# Reading the interface of a minibinder for YmcA

The target is the Enterococcus cell fate regulator YmcA, of the YheA/YmcA/DUF963 family.

Target sequence: MEEQLAKEPHVAQELAALQRLLSDHPIVQEFQEIQARALQNQGLLELEEALKQAQKEIVQFEHYEKPEAKKAAEQRYASLTNEYEQHPLVVAYRQALLQADELLQYVTTEIQKKMNKAIEEDETNASKN

Starting minibinder, 94 residues: KKDKEKIIEIASKLLEFLLKDFIHENVLKSKPMIKFLNFFKKKSEEIKKKDEKEVKKIKKELIKEVKKMSKNLGKRGGYGILFKRIFYFYISNI

Here is the predicted structure of the unmutated complex.
């Protein structure tokens, strides 16, 4: 019963505060915005489809032992890959992803520290009796 | 007893919370993700009823499935690193 006082009411308040901090955090908001733009960008969707098609052709031409056609498909794949990697949304997405991962690592580490500290305090208080 | 169940409930709420903010809704609603989440939920509930040896086995199985889904998510979209971090955090706390 003393554990419920330490964990349930204060944990619920901390979770609500954390939810607001994360949802309002500029890194999270920018990451979510770039995700939405990338998923809706028709040019990027077309690049992804062209890459899939070129990769299929490489496999097919290798299977049917057509080395000149395979080489041409590989050159198309390389050209499309360069275009994809240079796409402004891909560049922005990768930068936002790195920032989001750093924030997530920080947040999960801090949450773990607080949970470990709370466990130590419960052990100390129990030993006083 | 009740402490373990409360810790799992807290971890579950944190999991939902982190997934909402860091994983796009369309990915979360995809068929492979729903299948993964249902499996993960079922195994997490089994942990409540199992001893320490069985919990270790279940956690190893969960880690393997997280890695598999992370690879699927990471090839074009890059979600794999965020996905893995969220679920490893959850597993470490159950």

The site is mostly helical. Target residues Leu15, Val28, Phe31, Leu97, Leu104 and Ile111 form a hydrophobic surface, accompanied by polar groups such as Gln32, Gln35 and Asp101. The binder meets it with helix 1, helix 5 and loop residues.

The structures here are computational predictions, and every outcome is calculated from the modelled interface rather than measured. All changes are in the binder, and each mutant is compared with the parent sequence, the best design up to that point.

## 1. Lys20Arg, Arg76Glu, Gly77Asn and Ile81Val

These changes make predicted binding weaker. In the parent sequence, the backbone of loop residue Gly77 hydrogen-bonds to target Tyr93, and Ile81 in helix 5 rests against target Asp101. Lys20 and Arg76 only graze the target.

The mutant has no reliable bound model. Losing glycine's flexibility or reversing a charge could disturb the loop, but the effects cannot be separated. None of the changes is kept.

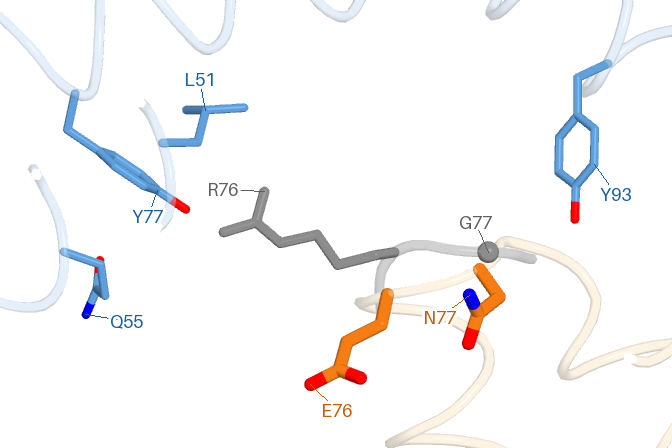
Arg76Glu and Gly77Asn, with old side chains in gray, new ones in orange, and target Leu51, Gln55, Tyr77 and Tyr93 in blue. These views use one predicted model apiece and draw its polar contacts as dashes; the text goes by what most predictions agree on, which may be fewer bonds.

## 2. Ile7Met, Phe22Val, Tyr79Phe and Asn93Glu

When these changes are introduced, the modelled complex is weaker, and the parent sequence stays. Ile7 has no consistent partner, but Phe22 sits against target Val28, Ala100 and Leu104. Tyr79 and Asn93 hydrogen-bond to target Gln35 and Gln112, respectively.

Valine would fill less space at position 22, and phenylalanine lacks tyrosine's hydroxyl. Either might matter, though the mutant's placement is too uncertain to tell.

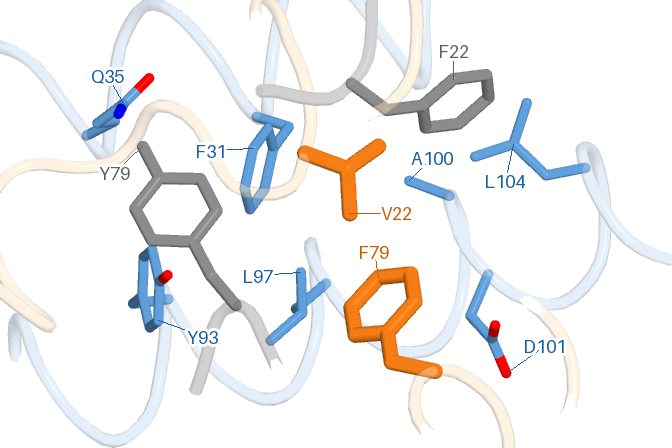
Phe22Val and Tyr79Phe near target Phe31, Gln35, Ala100 and Leu104.

## 3. Asp21Phe, Arg76Ala, Gly78Ile and Phe89Met

This set likely makes a looser binder than the parent sequence, according to the prediction, and is dropped. Asp21 in helix 1 hydrogen-bonds to target Ser23, while Phe89 in helix 5 covers target Thr108 and Ile111. Arg76 and Gly78 make only glancing contact.

No dependable arrangement emerges for the mutant, so crowding from added bulk cannot be distinguished from lost contacts.

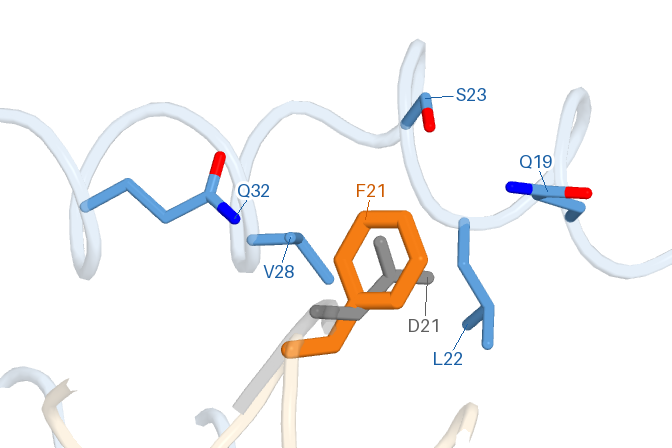
Asp21Phe beside target Leu22, Ser23, Val28 and Gln32.

## 4. Phe17Asp, Phe22Glu, His24Arg and Ile86Ser

Together these changes weaken computed binding and are set aside. Phe17 originally lies against target Gln19, and His24 against target Gln35 and Leu39. Phe22 and Ile86 both reach target Leu104.

The mutant cannot be placed convincingly. Burying charged or polar groups means stripping away their water, a cost that nonpolar partners do not repay, which plausibly counts against this set.

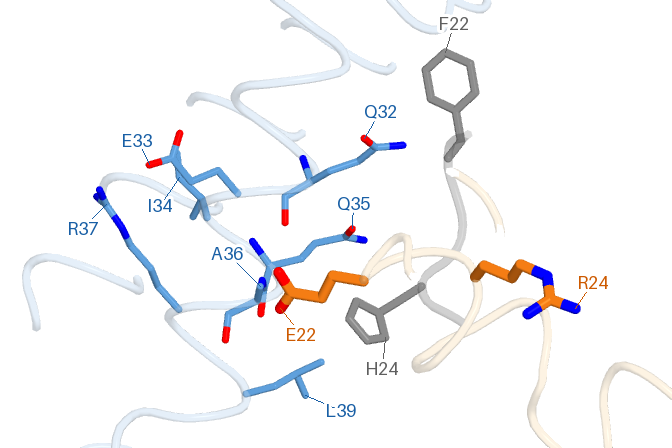
Phe22Glu and His24Arg overlaid on the parent complex, with target Gln32, Gln35 and Leu39.

## 5. Gly78Ile

When Gly78Ile is introduced alone, the predicted complex is weaker. Gly78, in helix 5, just brushes target Tyr93 and Leu97, and the mutant has no well-defined binding position.

Light contact need not mean spare room: a branched side chain may crowd the interface or strain the local backbone. Glycine stays.

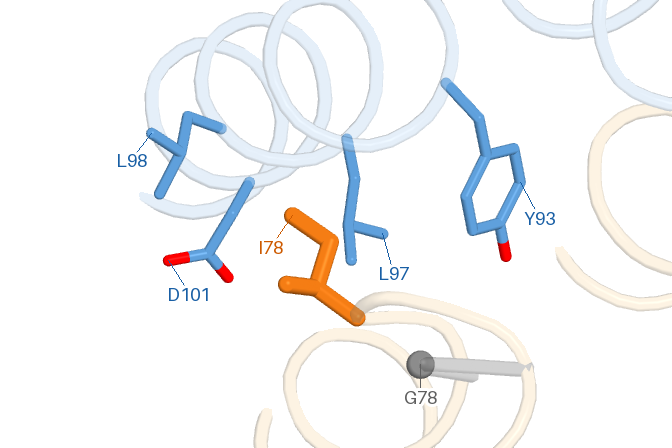
Gly78Ile overlaid on the parent complex, with target Tyr93, Leu97, Leu98 and Asp101.

## 6. Phe17Gln

Phe17Gln is expected to make a looser binder than the parent sequence. The ring of Phe17 projects from helix 1 onto target Gln19; the mutant's contacts are unresolved.

A glutamine partner might seem to invite a polar residue, but target Leu15, Leu18 and Leu22 are also close. That setting probably favors a hydrophobic side chain, and Phe17 is retained.

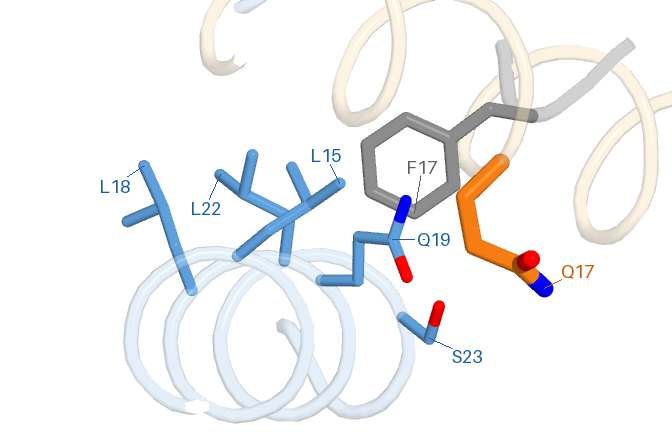
Phe17Gln among target Leu15, Leu18, Gln19 and Leu22.

## 7. Ile86Thr

Ile86Thr makes predicted binding weaker. Ile86, in helix 5, touches target Leu104, and with threonine there is no trustworthy bound structure.

Threonine keeps the branching near the backbone but is shorter and carries a hydroxyl, so it probably matches the target's leucine less well. Isoleucine remains.

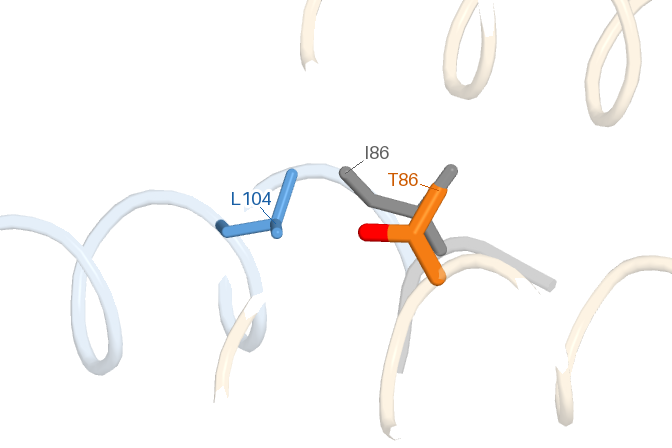
Ile86Thr next to target Leu104.

## 8. Phe89Leu

With Phe89Leu introduced, the computed complex is weaker. Phe89 spans target Thr108 and Ile111, whereas the mutant's position on the target is unclear.

Both residues are hydrophobic, which suggests that the ring's reach or flat shape matters here. The parent sequence is unchanged.

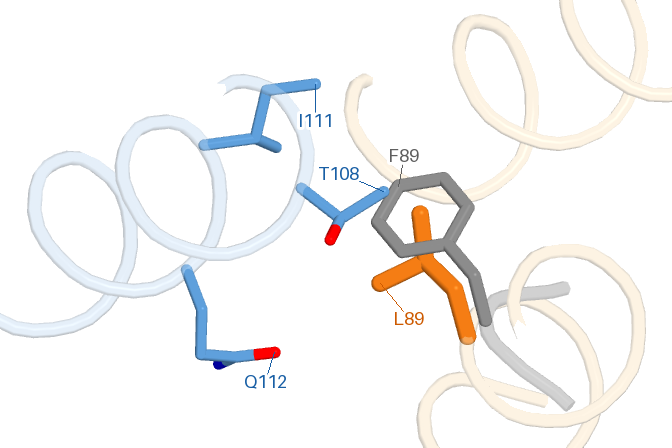
Phe89Leu with target Thr108, Ile111 and Gln112.

## 9. Asp3Leu

Asp3Leu is predicted to make a far tighter binder than the parent sequence. Asp3, near the start of helix 1, has no lasting target contact. Leu3 settles against target Ile119 and Asp122, and binder Ile10 gains contact with target Leu15 and Met115.

Leucine offers a nonpolar surface and removes a possible repulsion from target Asp122, which may anchor this end of the helix. Asp3Leu is carried forward.

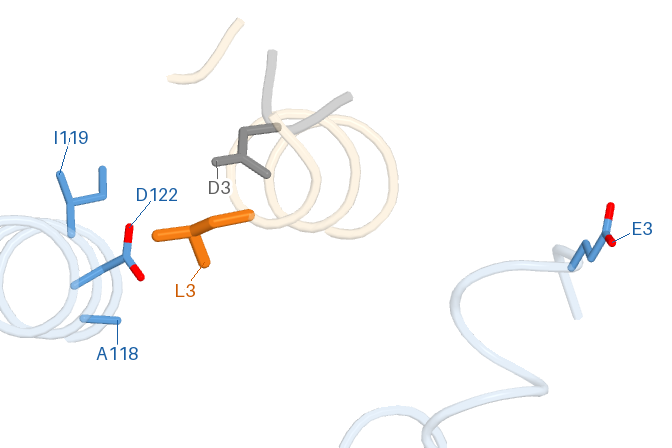
Asp3Leu near target Ala118, Ile119 and Asp122.

## 10. Lys75Leu

Lys75Leu makes modelled binding stronger. Loop residue Lys75 has no regular partner, while Leu75 nestles against target Ala38, Leu39 and Tyr93 and makes a backbone hydrogen bond to target Glu48.

Binder Arg76 now lies against target Leu51 and hydrogen-bonds to target Tyr77. Binder Phe22 gains a backbone hydrogen bond to target Gln35, although Gly77 loses its bond to target Tyr93. A hydrophobic anchor seems to seat the loop better, and Leu75 joins the parent sequence.

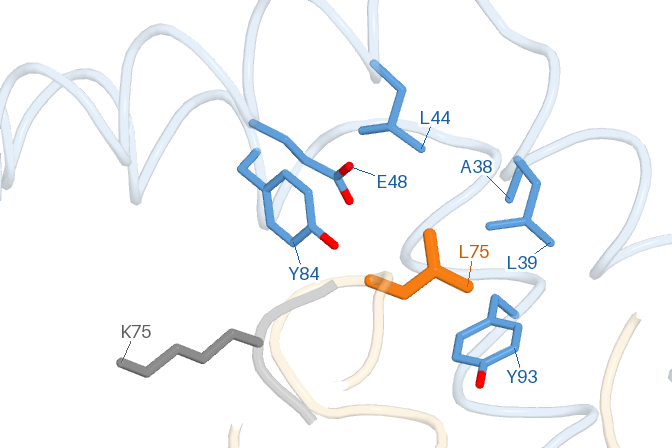
Lys75Leu, with the earlier binder overlaid on the mutant complex, near target Ala38, Leu39, Glu48 and Tyr93.

## 11. Asp21Ile

When Asp21Ile is introduced, the predicted complex is about as tight as before. Isoleucine gives up the hydrogen bond to target Ser23 but still touches that residue, reaches target Val28 and keeps the backbone hydrogen bond to target Gln32.

The added nonpolar contact may roughly offset the polar loss. The parent sequence keeps Asp21.

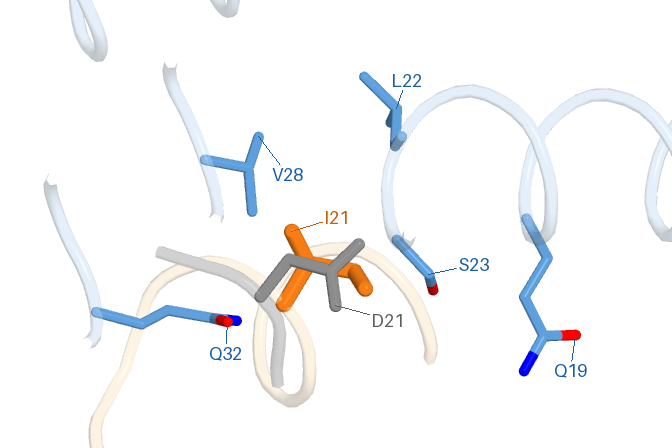
Asp21Ile beside target Ser23, Val28 and Gln32.

## 12. Arg76Met, Ile81Met, Leu82Lys and Asn93Val

These changes are expected to make a far looser binder, and none is kept. Leu82 sits among target Phe31, Leu97, Asp101 and Leu104, with binder Ile81 also against that aspartate. Arg76 and Asn93 hydrogen-bond to target Tyr77 and Gln112, respectively.

No credible complex is obtained. Lysine in the largely nonpolar surroundings of position 82 is a reasonable suspect, but so is the removal of side-chain hydrogen bonds.

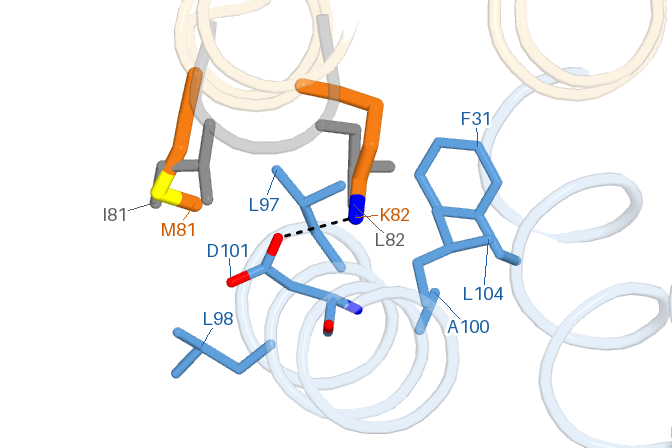
Leu82Lys and Ile81Met with target Phe31, Leu97, Asp101 and Leu104.

## 13. Leu14Tyr

Leu14Tyr makes computed binding much weaker. Leu14, in helix 1, fits against target Leu15 and Ile111, and the mutant lacks a reliable binding geometry.

Tyrosine's larger, rigid ring may not fit, or its hydroxyl may be buried without a partner. Leucine stays.

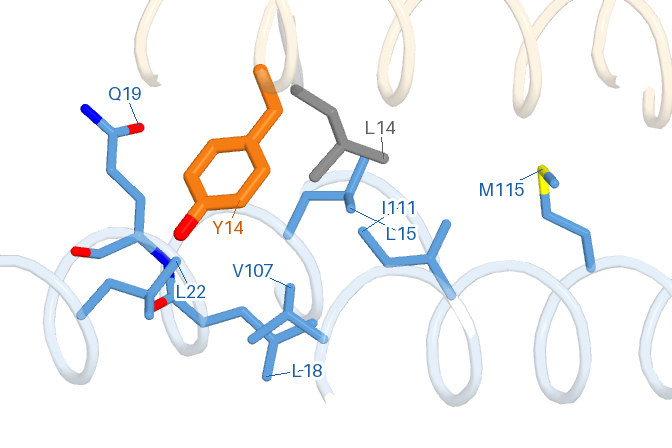
Leu14Tyr among target Leu15, Leu18, Val107 and Ile111.

## 14. Ile8Met, Lys13Trp, Phe17Ser and Ile23Asn

When these changes are introduced, the modelled complex is far weaker, so they are discarded. Ile8 and Ile23 have little or no target contact. Lys13 lies along target Leu5 and Leu15, and Phe17 along target Leu15 and Gln19.

The new contacts cannot be established. Serine at position 17 recalls the polar change in mutant 6, although the other changes could contribute.

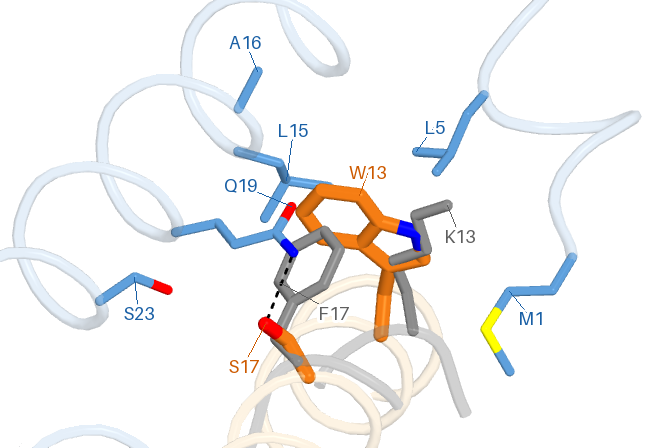
Lys13Trp and Phe17Ser near target Leu5, Leu15 and Gln19.

## 15. Glu9Arg, Lys13Thr, Phe17Trp and His24Phe

This combination is predicted to make a much looser binder than the parent sequence, which stands. Glu9 touches target Glu2 and Leu5, Lys13 and Phe17 share target Leu15, and His24 meets target Gln35, Ala36 and Leu39.

Threonine may be too short or tryptophan too bulky, but with the mutant's placement in doubt, the contacts do not identify a cause.

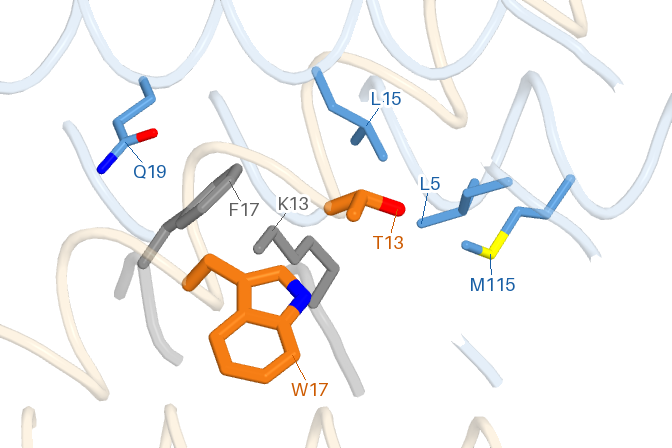
Phe17Trp and Lys13Thr overlaid on the parent complex, with target Leu5, Leu15 and Gln19.

## 16. Phe17Ile, Asp21Ile, His24Pro and Asn93Leu

These changes make predicted binding stronger, and all are carried forward. Ile17 preserves contact with target Leu15 and Gln19. Ile21 leaves target Ser23 for Leu22 while keeping its backbone bond to target Gln32. Pro24 stays against target Gln35 and Leu39 but loses the backbone bond to the former. Leu93 trades a hydrogen bond to target Gln112 for contact with target Met115.

Elsewhere, binder Ile7, Phe22 and Arg85 gain packing against target Met115, Phe31 and Asp101, respectively. Binder Tyr79 loses its hydrogen bond to target Gln35, and Phe89 its contact with target Gln112.

Better hydrophobic fit appears to outweigh the lost bonds. No single change can take the credit, and Asp21Ile alone is roughly neutral.

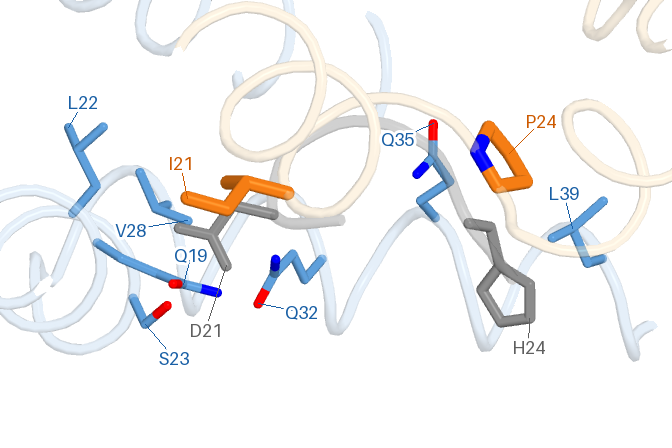
Asp21Ile and His24Pro with target Leu22, Ser23, Gln32, Gln35 and Leu39.

## 17. Tyr79Met

When Tyr79Met is introduced, the computed complex is tighter. In the parent sequence, Tyr79 of helix 5 now only skims target Gln35, Leu39 and Tyr93. Met79 rests against target Leu39 and makes a backbone hydrogen bond to target Tyr93.

With tyrosine's hydrogen bond already gone, flexible methionine probably fits this space better than a rigid ring. The change is kept.

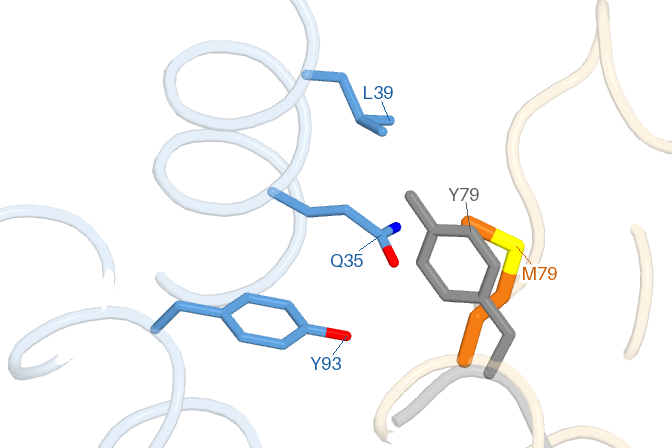
Tyr79Met beside target Gln35, Leu39 and Tyr93.

## What the target asks of a binder

Mutant 17 is the best design overall, with far stronger predicted binding than the start and a confidently modelled interface. It carries Asp3Leu, Phe17Ile, Asp21Ile, His24Pro, Lys75Leu, Tyr79Met and Asn93Leu.

Final sequence: KKLKEKIIEIASKLLEILLKIFIPENVLKSKPMIKFLNFFKKKSEEIKKKDEKEVKKIKKELIKEVKKMSKNLGLRGGMGILFKRIFYFYISLI

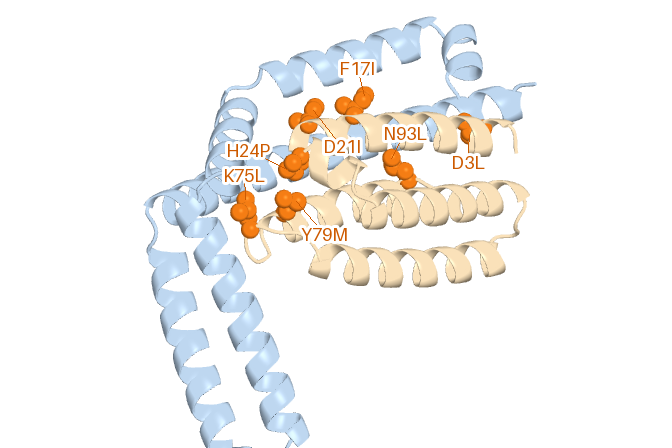
The whole final complex, with the target pale blue, the binder pale orange, and side chains that differ from the start as orange spheres.

The predictions favor a closely fitted hydrophobic face. On helix 1, binder Leu14 and Ile17 meet target Leu15, while Leu18 and Phe22 reach target Leu104. On helix 5, Leu82, Ile86 and Phe89 cover the target from Leu97 to Ile111. The clearest gains come from extending this face with nonpolar side chains: Leu3 against target Ile119, and Leu75 and Met79 against target Leu39. Ile17, Ile21, Pro24 and Leu93 are favored as a group.

Polar contacts remain around this core. Binder Lys6 and Arg85 form salt bridges with target Glu8 and Asp101, and binder Arg76 hydrogen-bonds to target Tyr77, though none is tested alone.

The predictions disfavor polar replacements at binder positions 17 and 86. They also suggest that size matters alongside hydrophobicity, preferring leucine to tyrosine at 14, glycine to isoleucine at 78, and phenylalanine to leucine at 89.